# Nanobody variants against the bacterial phosphocarrier protein HPr

Target, HPr: MEFNLQIQNQAGLHARPAAMFAQKASSFKSNIMIFKEGKSANAKSIISIMGLGVKKGDNLLVKIDGPDAAAAGEALKKLVMDKFGEE

Starting nanobody, numbered sequentially along the chain: EVQLVESGGGLVKPGGSLRLSCAASGFTLSTHYNFWFRQAPGKEREFVSAINPDGETAYADSVKGRFTISRDNAKNSLYLQMNSLRAEDTAVYYCVTIEITPRRVPDYWGQGTLVTVSS

This is the structural model for those sequences.
């Protein structure tokens, strides 16, 4: 399962949003990878996500493989759409 | 009360080194995710480095090989060793910690310490 996400929150995937993304991703059994400009990160690893340097407006490719991929995809899309609870 | 106090900033020539310190109080650093961020004049805050409770580290591409994050659990302190400094490293550097709980992910930021790299 693959889809694109555009990061819309002001600070991008800085410390708190990265931790929220990883915490949500970790609640699913599927393997979840995110990609930016040829770099990849394990979506369940805060440290890995931070290494991508994701900023507002960046597009990520999300790749999910596993038994709960659809549920994981929906949850991650909602989290990004809600801007990680930021205004 | 959670407090993070950065120190060690200053003026240094290109190619030089500095070591930043962050003293934490009110909580235990090693149970949290710890970060260094920086903000150059007129720019957005930028991730520099991270260390997790297990001791795994990550670095922004722009600092890999030059900067080293470390933590001294006995002193409850976080460090950033900065080598081979460049003019583009000029910024206010922030110590940041994140607590992960079942319902919340609160973050805490220090006041920052200024690093100026100039001839």
């Amino acid at each position: 399962m693959e889809f694109n996400l555009q990061i819309q929150n002001q600070a991008g995937l800085h410390a708190r949003p990265a931790a929220m993304f990883a915490q949500k991703a970790s609640s699913f059994k599927s393997n979840i990878m995110i990609f930016k400009e040829g770099k990849s990160a394990n979506a369940k690893s805060i440290i890995s996500i931070m290494g991508l340097g994701v900023k507002k407006g960046d597009n990520l490719l999300v790749k999910i493989d596993g038994p709960d991929a659809a549920a994981a995809g929906e949850a991650l899309k909602k989290l990004v759409m809600d801007k990680f609870g930021e205004e | 009360e959670v407090q993070l106090v950065e120190s060690g900033g200053g003026l240094v020539k290109p190619g030089g080194s500095l070591r930043l310190s962050c003293a934490a109080s009110g909580f235990t650093l090693s149970t949290h995710y710890n970060f260094w961020f920086r903000q150059a004049p007129g720019k957005e805050r930028e991730f520099v480095s991270a260390i997790n409770p297990d001791g795994e580290t990550a670095y922004a591409d722009s600092v890999k090989g030059r900067f080293t994050i470390s933590r001294d659990n006995a002193k409850n302190s976080l460090y950033l060793q900065m080598n081979s400094l460049r003019a583009e490293d000029t910024a206010v550097y922030y110590c940041v910690t994140i607590e992960i709980t079942p319902r919340r992910v609160p973050d805490y930021w220090g006041q920052g310490t200024l690093v100026t790299v100039s001839s």

All structures and binding effects described here are computed estimates that experiments would have to confirm.

Variant 1. According to the model, Y33W with I98Y likely diminished binding relative to the starting design, which remained the parent. The binder's Tyr33 in CDR1 had rested against target Ile46, and its Ile98 in CDR3 against target Ala15 and Ala19. The variant could not be placed reliably, perhaps because the larger rings crowded these helical residues.

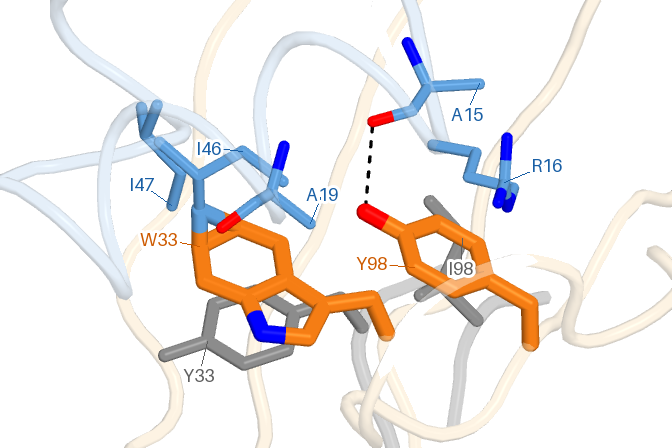
Close-up of I98Y and Y33W, with old side chains gray, new ones orange, and target Ala15, Arg16, Ala19, Ile46 and Ile47 blue. These views use one predicted model apiece and draw its polar contacts as dashes; the description keeps to bonds found in a majority of the models.

Variant 2. The P102Y and D107K variant showed reduced predicted binding and was set aside. In the parent's CDR3, Pro102 only grazed target Gln23, while Asp107 lay against target Arg16. Lysine would bring a positive charge near that arginine, a plausible penalty, although there was no dependable structure to confirm it.

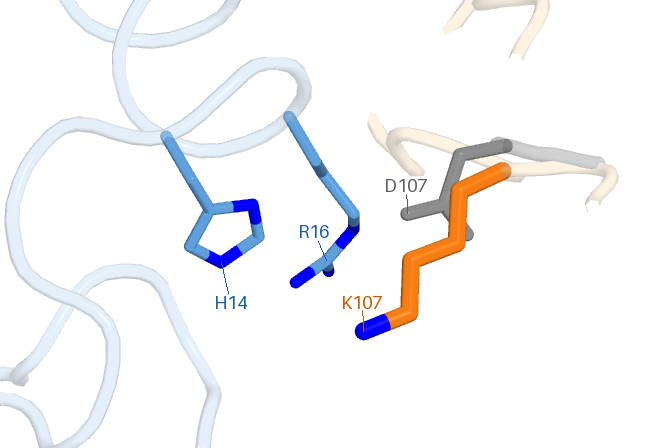
D107K near target His14 and Arg16, with the variant laid onto the parent's pose.

Variant 3. Under F35K and V96L, the computed affinity moved downward, and the parent was kept. The binder's Phe35 in CDR1 had covered target Ala15, Ile46 and Met50, and its Val96 in CDR3 had just reached Ala15. The new binding geometry was uncertain. Burying lysine in such a nonpolar patch would probably be costly, though the larger leucine may also have mattered.

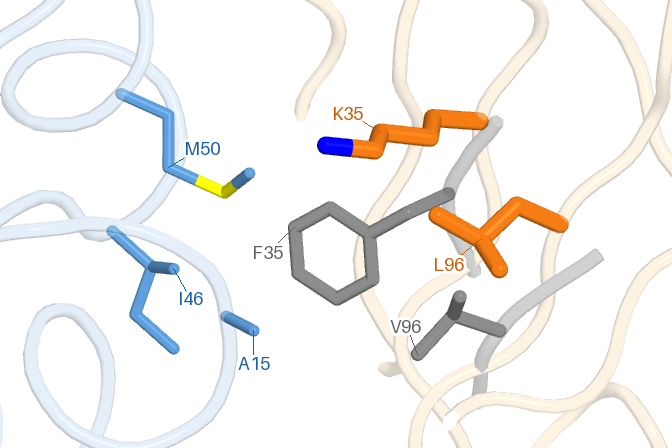
F35K and V96L beside target Ala15, Ile46 and Met50.

Variant 4. The modeled complex suggested that N52S with I98L tightened binding relative to the parent. In CDR2, the smaller Ser52 kept the contact that asparagine had made with target Ile47. In CDR3, Leu98 still met target Ala15 but exchanged Ala19 for Arg16. Leucine branches farther from the backbone than isoleucine and may have fitted this helix better, although neither replacement was tested alone. This variant became the parent.

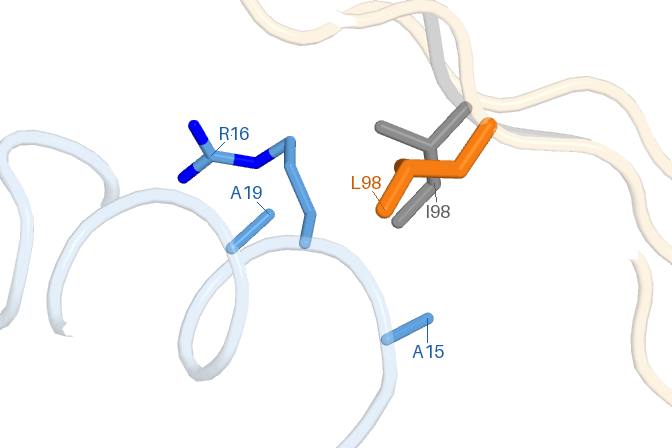
I98L beside target Ala15, Arg16 and Ala19.

Variant 5. E56Y with A58W appeared strongly detrimental to predicted binding, and neither was kept. The parent's Glu56 and Ala58, both in CDR2, sat against target Ile47. Two bulky aromatic groups may have been more than the space around that side chain could hold, but the model gave no trustworthy arrangement for the variant.

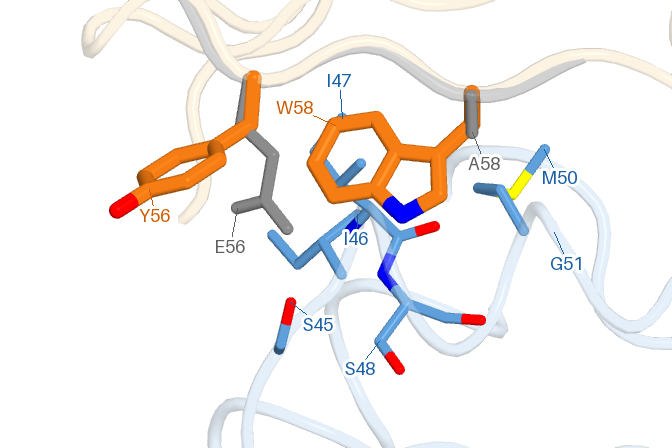
A58W and E56Y laid onto the parent's pose, near target residues including Ile46, Ile47, Met50 and Gly51.

Variant 6. By the model's estimate, Y33A with L98F likely diminished binding greatly, so the parent stood. The binder's Tyr33 had spanned target Ile46 and Ile47, and its Leu98 had met target Ala15 and Arg16. The new contacts could not be established. Alanine would remove most of the surface offered to the isoleucines, while phenylalanine might fit poorly where leucine had been.

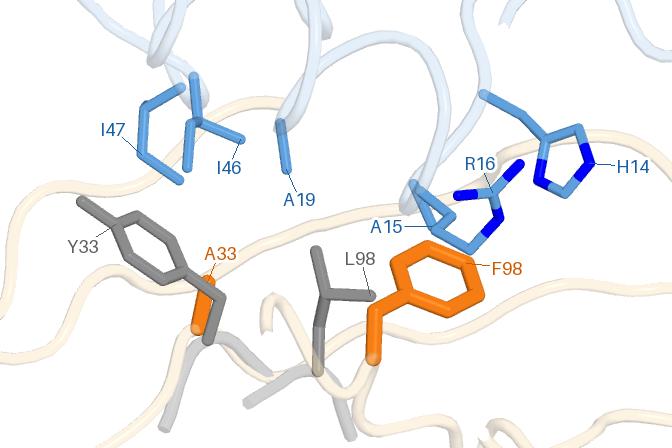
L98F and Y33A superimposed on the parent's pose, near target residues including Ala15, Arg16, Ile46 and Ile47.

Variant 7. The Y33F, F35I and L98D variant showed sharply reduced binding in the prediction and was dropped. No reliable complex emerged. The replacements removed the hydroxyl from the ring beside target Ile46 and Ile47, took away the ring over target Ala15 and Met50, and put a carboxylate where leucine had met target Ala15 and Arg16. Any attraction between aspartate and that arginine was apparently too small to compensate.

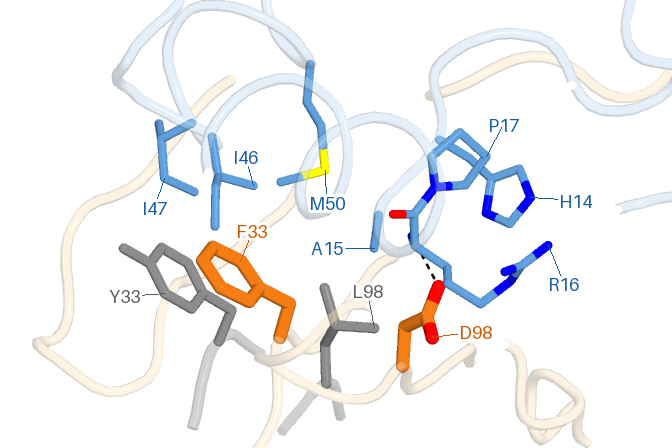
L98D and Y33F with target residues including Ala15, Arg16, Ile46, Ile47 and Met50.

Variant 8. Under A58L and E99M, the expected affinity moved steeply downward, leaving the parent in place. The binder's Ala58 had touched target Ile47, whereas its Glu99 in CDR3 had no persistent partner on HPr. The variant's placement was unresolved. Together with variant 5, this suggested limited room at position 58, though an effect of Met99 on the loop could not be excluded.

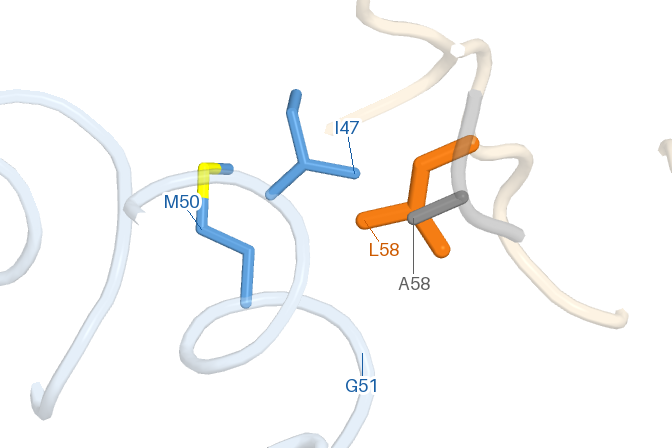
A58L near target Ile47, Met50 and Gly51.

Variant 9. Modeling suggested that V105I with P106I, both in CDR3, tightened binding compared with the parent. Val105 had contacted target Arg16 and Met20. Ile105 kept both, reached target Ala19 and made a backbone hydrogen bond to Arg16. The binder's position 106 had no lasting contact before or after, and its Ile100 lost contact with target Ile46. Fuller coverage of the helix may have helped, as may a change in loop shape on removing proline. Both replacements were carried into the new parent.

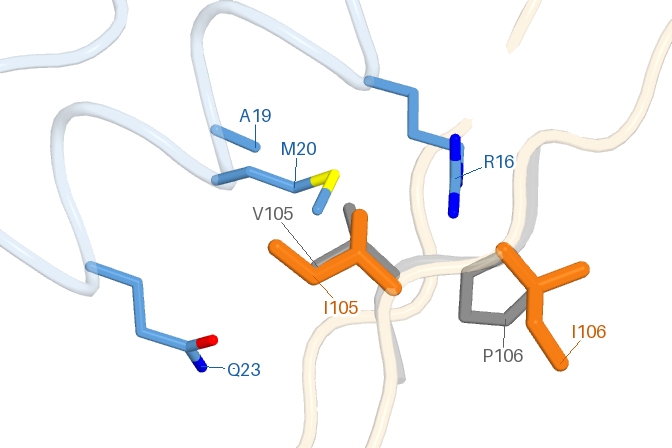
V105I and P106I beside target Arg16, Ala19, Met20 and Gln23.

Variant 10. S52G with I105V appeared inconsequential for predicted binding, and the parent was retained. Gly52 only brushed target Ile47, where serine had made fuller contact. Val105 lacked the backbone hydrogen bond but still lay against target Arg16, Ala19 and Met20. Unless the two replacements offset each other, either branched residue seemed adequate at position 105 with Ile106 next to it.

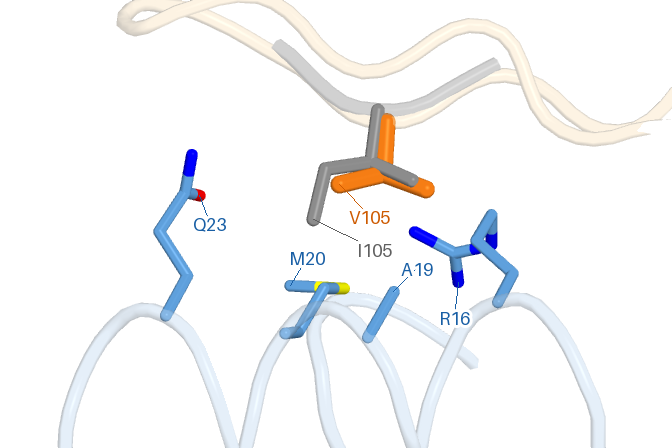
I105V beside target Arg16, Ala19, Met20 and Gln23.

Variant 11. The model indicated that Y33D, N34M and E56D together likely diminished binding, and none was adopted. Asp33 kept target Ile47 but lost Ile46, and the shortened Asp56 scarcely reached Ile47. Position 34 in CDR1 had no regular contact either way. The binder's Phe35 gained target Ile46, while its Leu98 lost target Arg16. Short, charged side chains were probably poor partners for the two isoleucines.

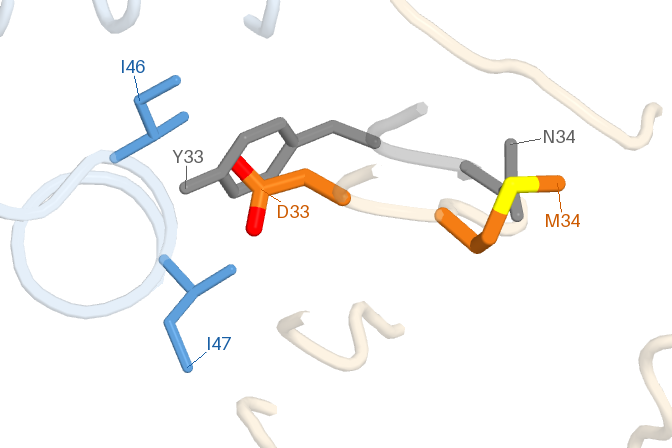
Y33D and N34M with target Ile46 and Ile47.

Variant 12. The Y33W, E56Y and T57I variant showed greatly reduced computed binding and was discarded. Trp33 still covered target Ile46 and Ile47. In CDR2, however, Tyr56 only skimmed Ile47, Ile57 lost threonine's faint contact with it, and Ser52 lost its contact too. The binder's Ala58 and Asp107 gained target Ile47 and Arg16, respectively. These mixed changes did not readily explain so large a decline.

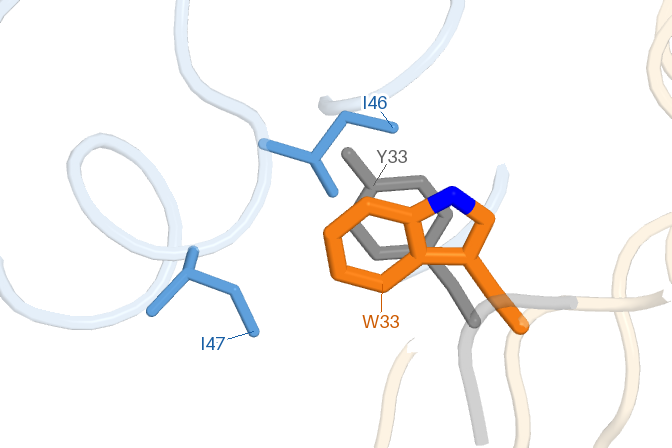
Y33W beside target Ile46 and Ile47.

Variant 13. Under F35W and T101N, the predicted affinity fell far below that of the parent, which was kept. Trp35 retained target Ala15 and Met50 and added Ile46. In CDR3, Thr101 had made a backbone hydrogen bond to target Gln23, which Asn101 hardly touched. The lost bond or strain from the larger ring could have outweighed the added contact.

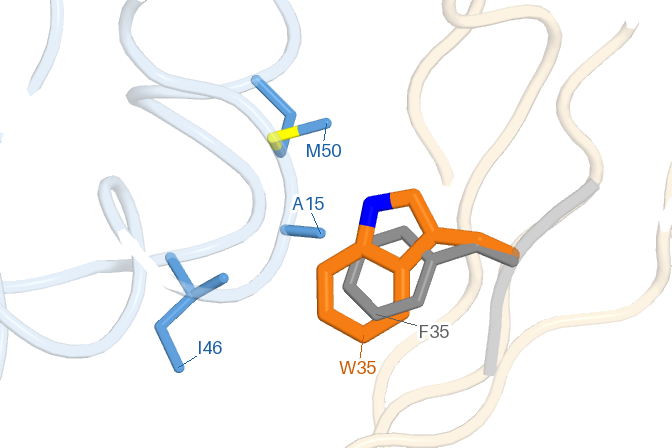
F35W beside target Ala15, Ile46 and Met50.

Variant 14. The modeling suggested that Y33I with I105E loosened binding severely, so the parent stayed. The binder's Tyr33 had covered target Ile46 and Ile47, and its Ile105 had lain along target Arg16, Ala19 and Met20, with a backbone hydrogen bond to the arginine. No convincing binding mode was found. Despite the nearby positive charge, glutamate may have been ill suited to this largely nonpolar surface, and losing the tyrosine ring may have added to the cost.

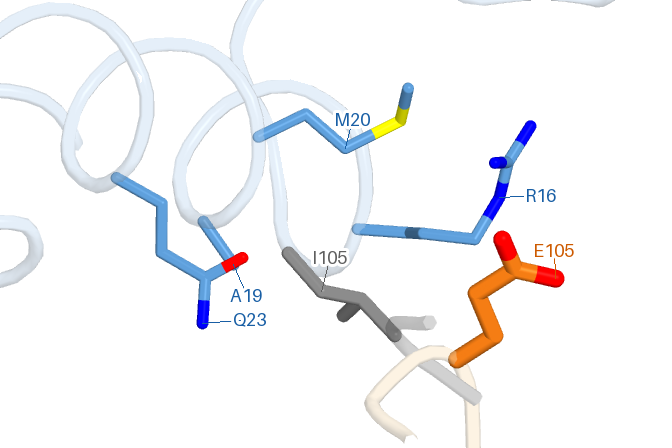
I105E near target Arg16, Ala19, Met20 and Gln23.

Variant 15. F35M with L98M appeared to make little difference to modeled binding, and the parent was unchanged. Met35 preserved the contacts with target Ala15 and Met50. Met98 kept target Ala15 and traded Arg16 for Ala19, which the binder's Ile100 also reached. Flexible, nonpolar methionine seemed able to fill much the same space as the residues it replaced.

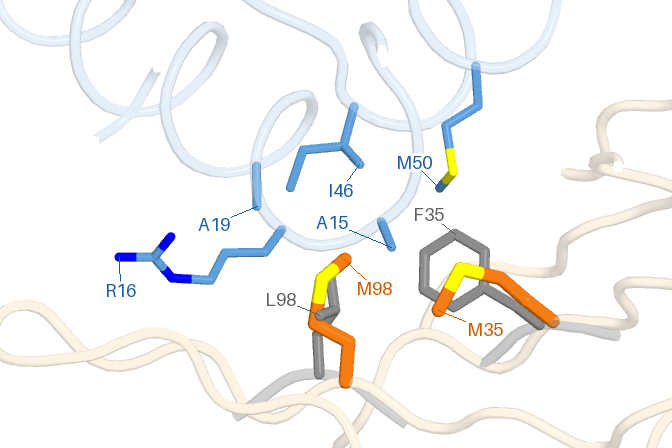
L98M and F35M with target Ala15, Arg16, Ala19, Ile46 and Met50.

Variant 16. According to the model, N34M, S52G and D54S together likely enhanced binding. Neither position 34 in CDR1 nor position 54 in CDR2 held a stable contact with HPr before or after. Gly52 touched target Ile47 more lightly than serine had, while the binder's Ala58 gained contact with it. CDR2 may have settled differently around that isoleucine, but the contacts did not reveal which replacement mattered. The variant became the parent.

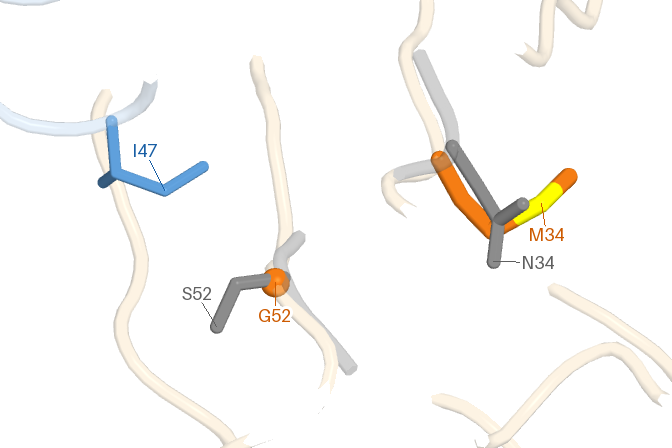
S52G and N34M with target Ile47.

Variant 17. The Y33M and T101Y variant showed much weaker predicted binding than the new parent and was not kept. Met33 still met target Ile46 and Ile47, and Tyr101 preserved the backbone hydrogen bond to target Gln23. The only contact lost was between the binder's Ala58 and target Ile47, which left the size of the drop largely unexplained.

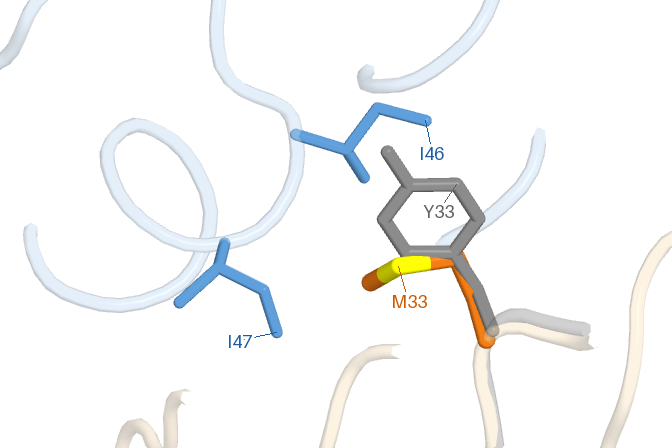
Y33M beside target Ile46 and Ile47.

Variant 18. Under Y33M and A58W, the computed affinity moved sharply downward, and the parent was again retained. Both binder positions had contacted target Ile47, with Tyr33 also covering Ile46. As with the earlier enlargements of Ala58, the model could not settle on a complex. That was consistent with crowding, although Y33M had also accompanied a large loss without Trp58.

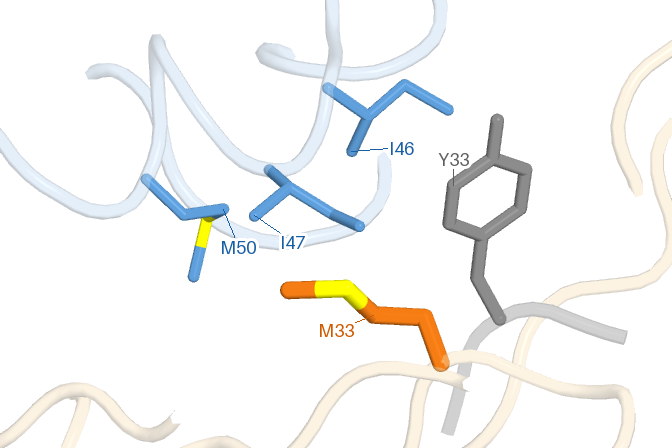
Y33M near target Ile46, Ile47 and Met50.

Variant 19. The modeled complex suggested that Y33D with G52D greatly loosened binding relative to the parent, and both were rejected. Asp33 made only glancing contact with target Ile46 and Ile47, while Asp52 lay closer against Ile47 than glycine had. The binder's Phe35, Glu56 and Leu98 lost target Ala15, Ile47 and Arg16, respectively, although its Phe37 gained target Met50 and its Ala50 gained Ile47. Two carboxylates beside the isoleucines probably unsettled the wider interface.

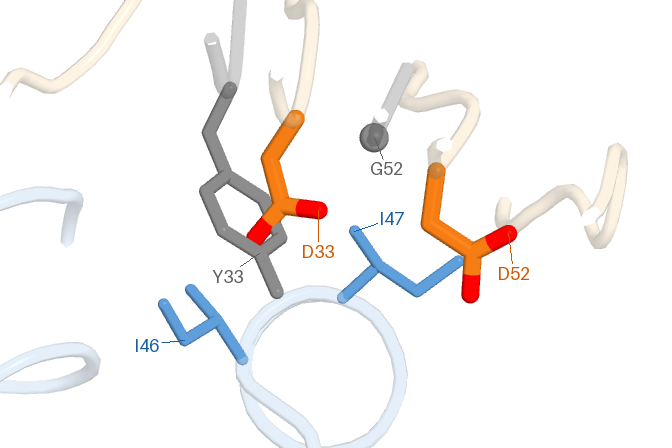
Y33D and G52D beside target Ile46 and Ile47.

The best design overall was variant 16, which was predicted to bind far better than the starting nanobody. It differed from the start by N34M, N52G, D54S, I98L, V105I and P106I.

Final sequence: EVQLVESGGGLVKPGGSLRLSCAASGFTLSTHYMFWFRQAPGKEREFVSAIGPSGETAYADSVKGRFTISRDNAKNSLYLQMNSLRAEDTAVYYCVTLEITPRRIIDYWGQGTLVTVSS

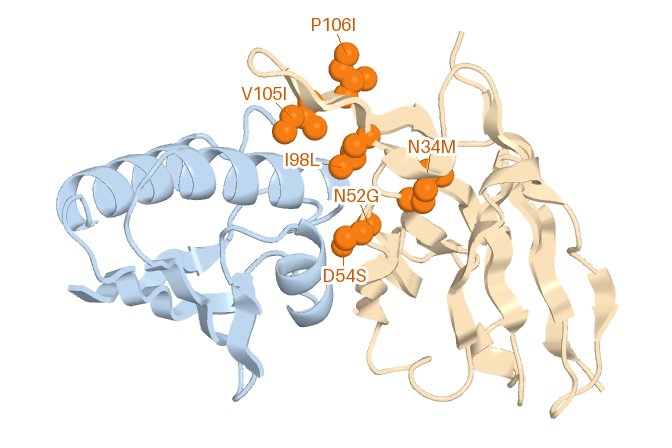
The whole final complex, with HPr pale blue, the nanobody pale orange and the side chains that differ from the start as orange spheres.

The predictions favored a binder that covered two mostly nonpolar helical patches on HPr. At the first, the binder's Tyr33 lay over target Ile46 and Ile47, its Glu56 and Ala58 flanked Ile47, and its Phe35 and framework Phe47 met target Met50. At the second, the binder's Phe35, Phe37 and Leu98 gathered around target Ala15, while its Ile105 lay along target Arg16, Ala19 and Met20. Polar support came from a backbone hydrogen bond between binder Thr101 and target Gln23, and a salt bridge between framework Asp61 and target Lys39, although the binder's Lys64 placed a like charge nearby.

The preferred side chains were tyrosine at binder position 33, small residues at 52 and 58, and moderately sized nonpolar ones at the other packing sites: phenylalanine or methionine at 35, leucine or methionine at 98, and isoleucine or valine at 105. The predictions disfavored replacing Tyr33, Glu56 or Thr101, enlarging Ala58, putting tryptophan at 35 or an aromatic ring at 98, adding charge against the nonpolar patches, and placing lysine near target Arg16. Because every variant combined replacements, these preferences were inferred from patterns across the series.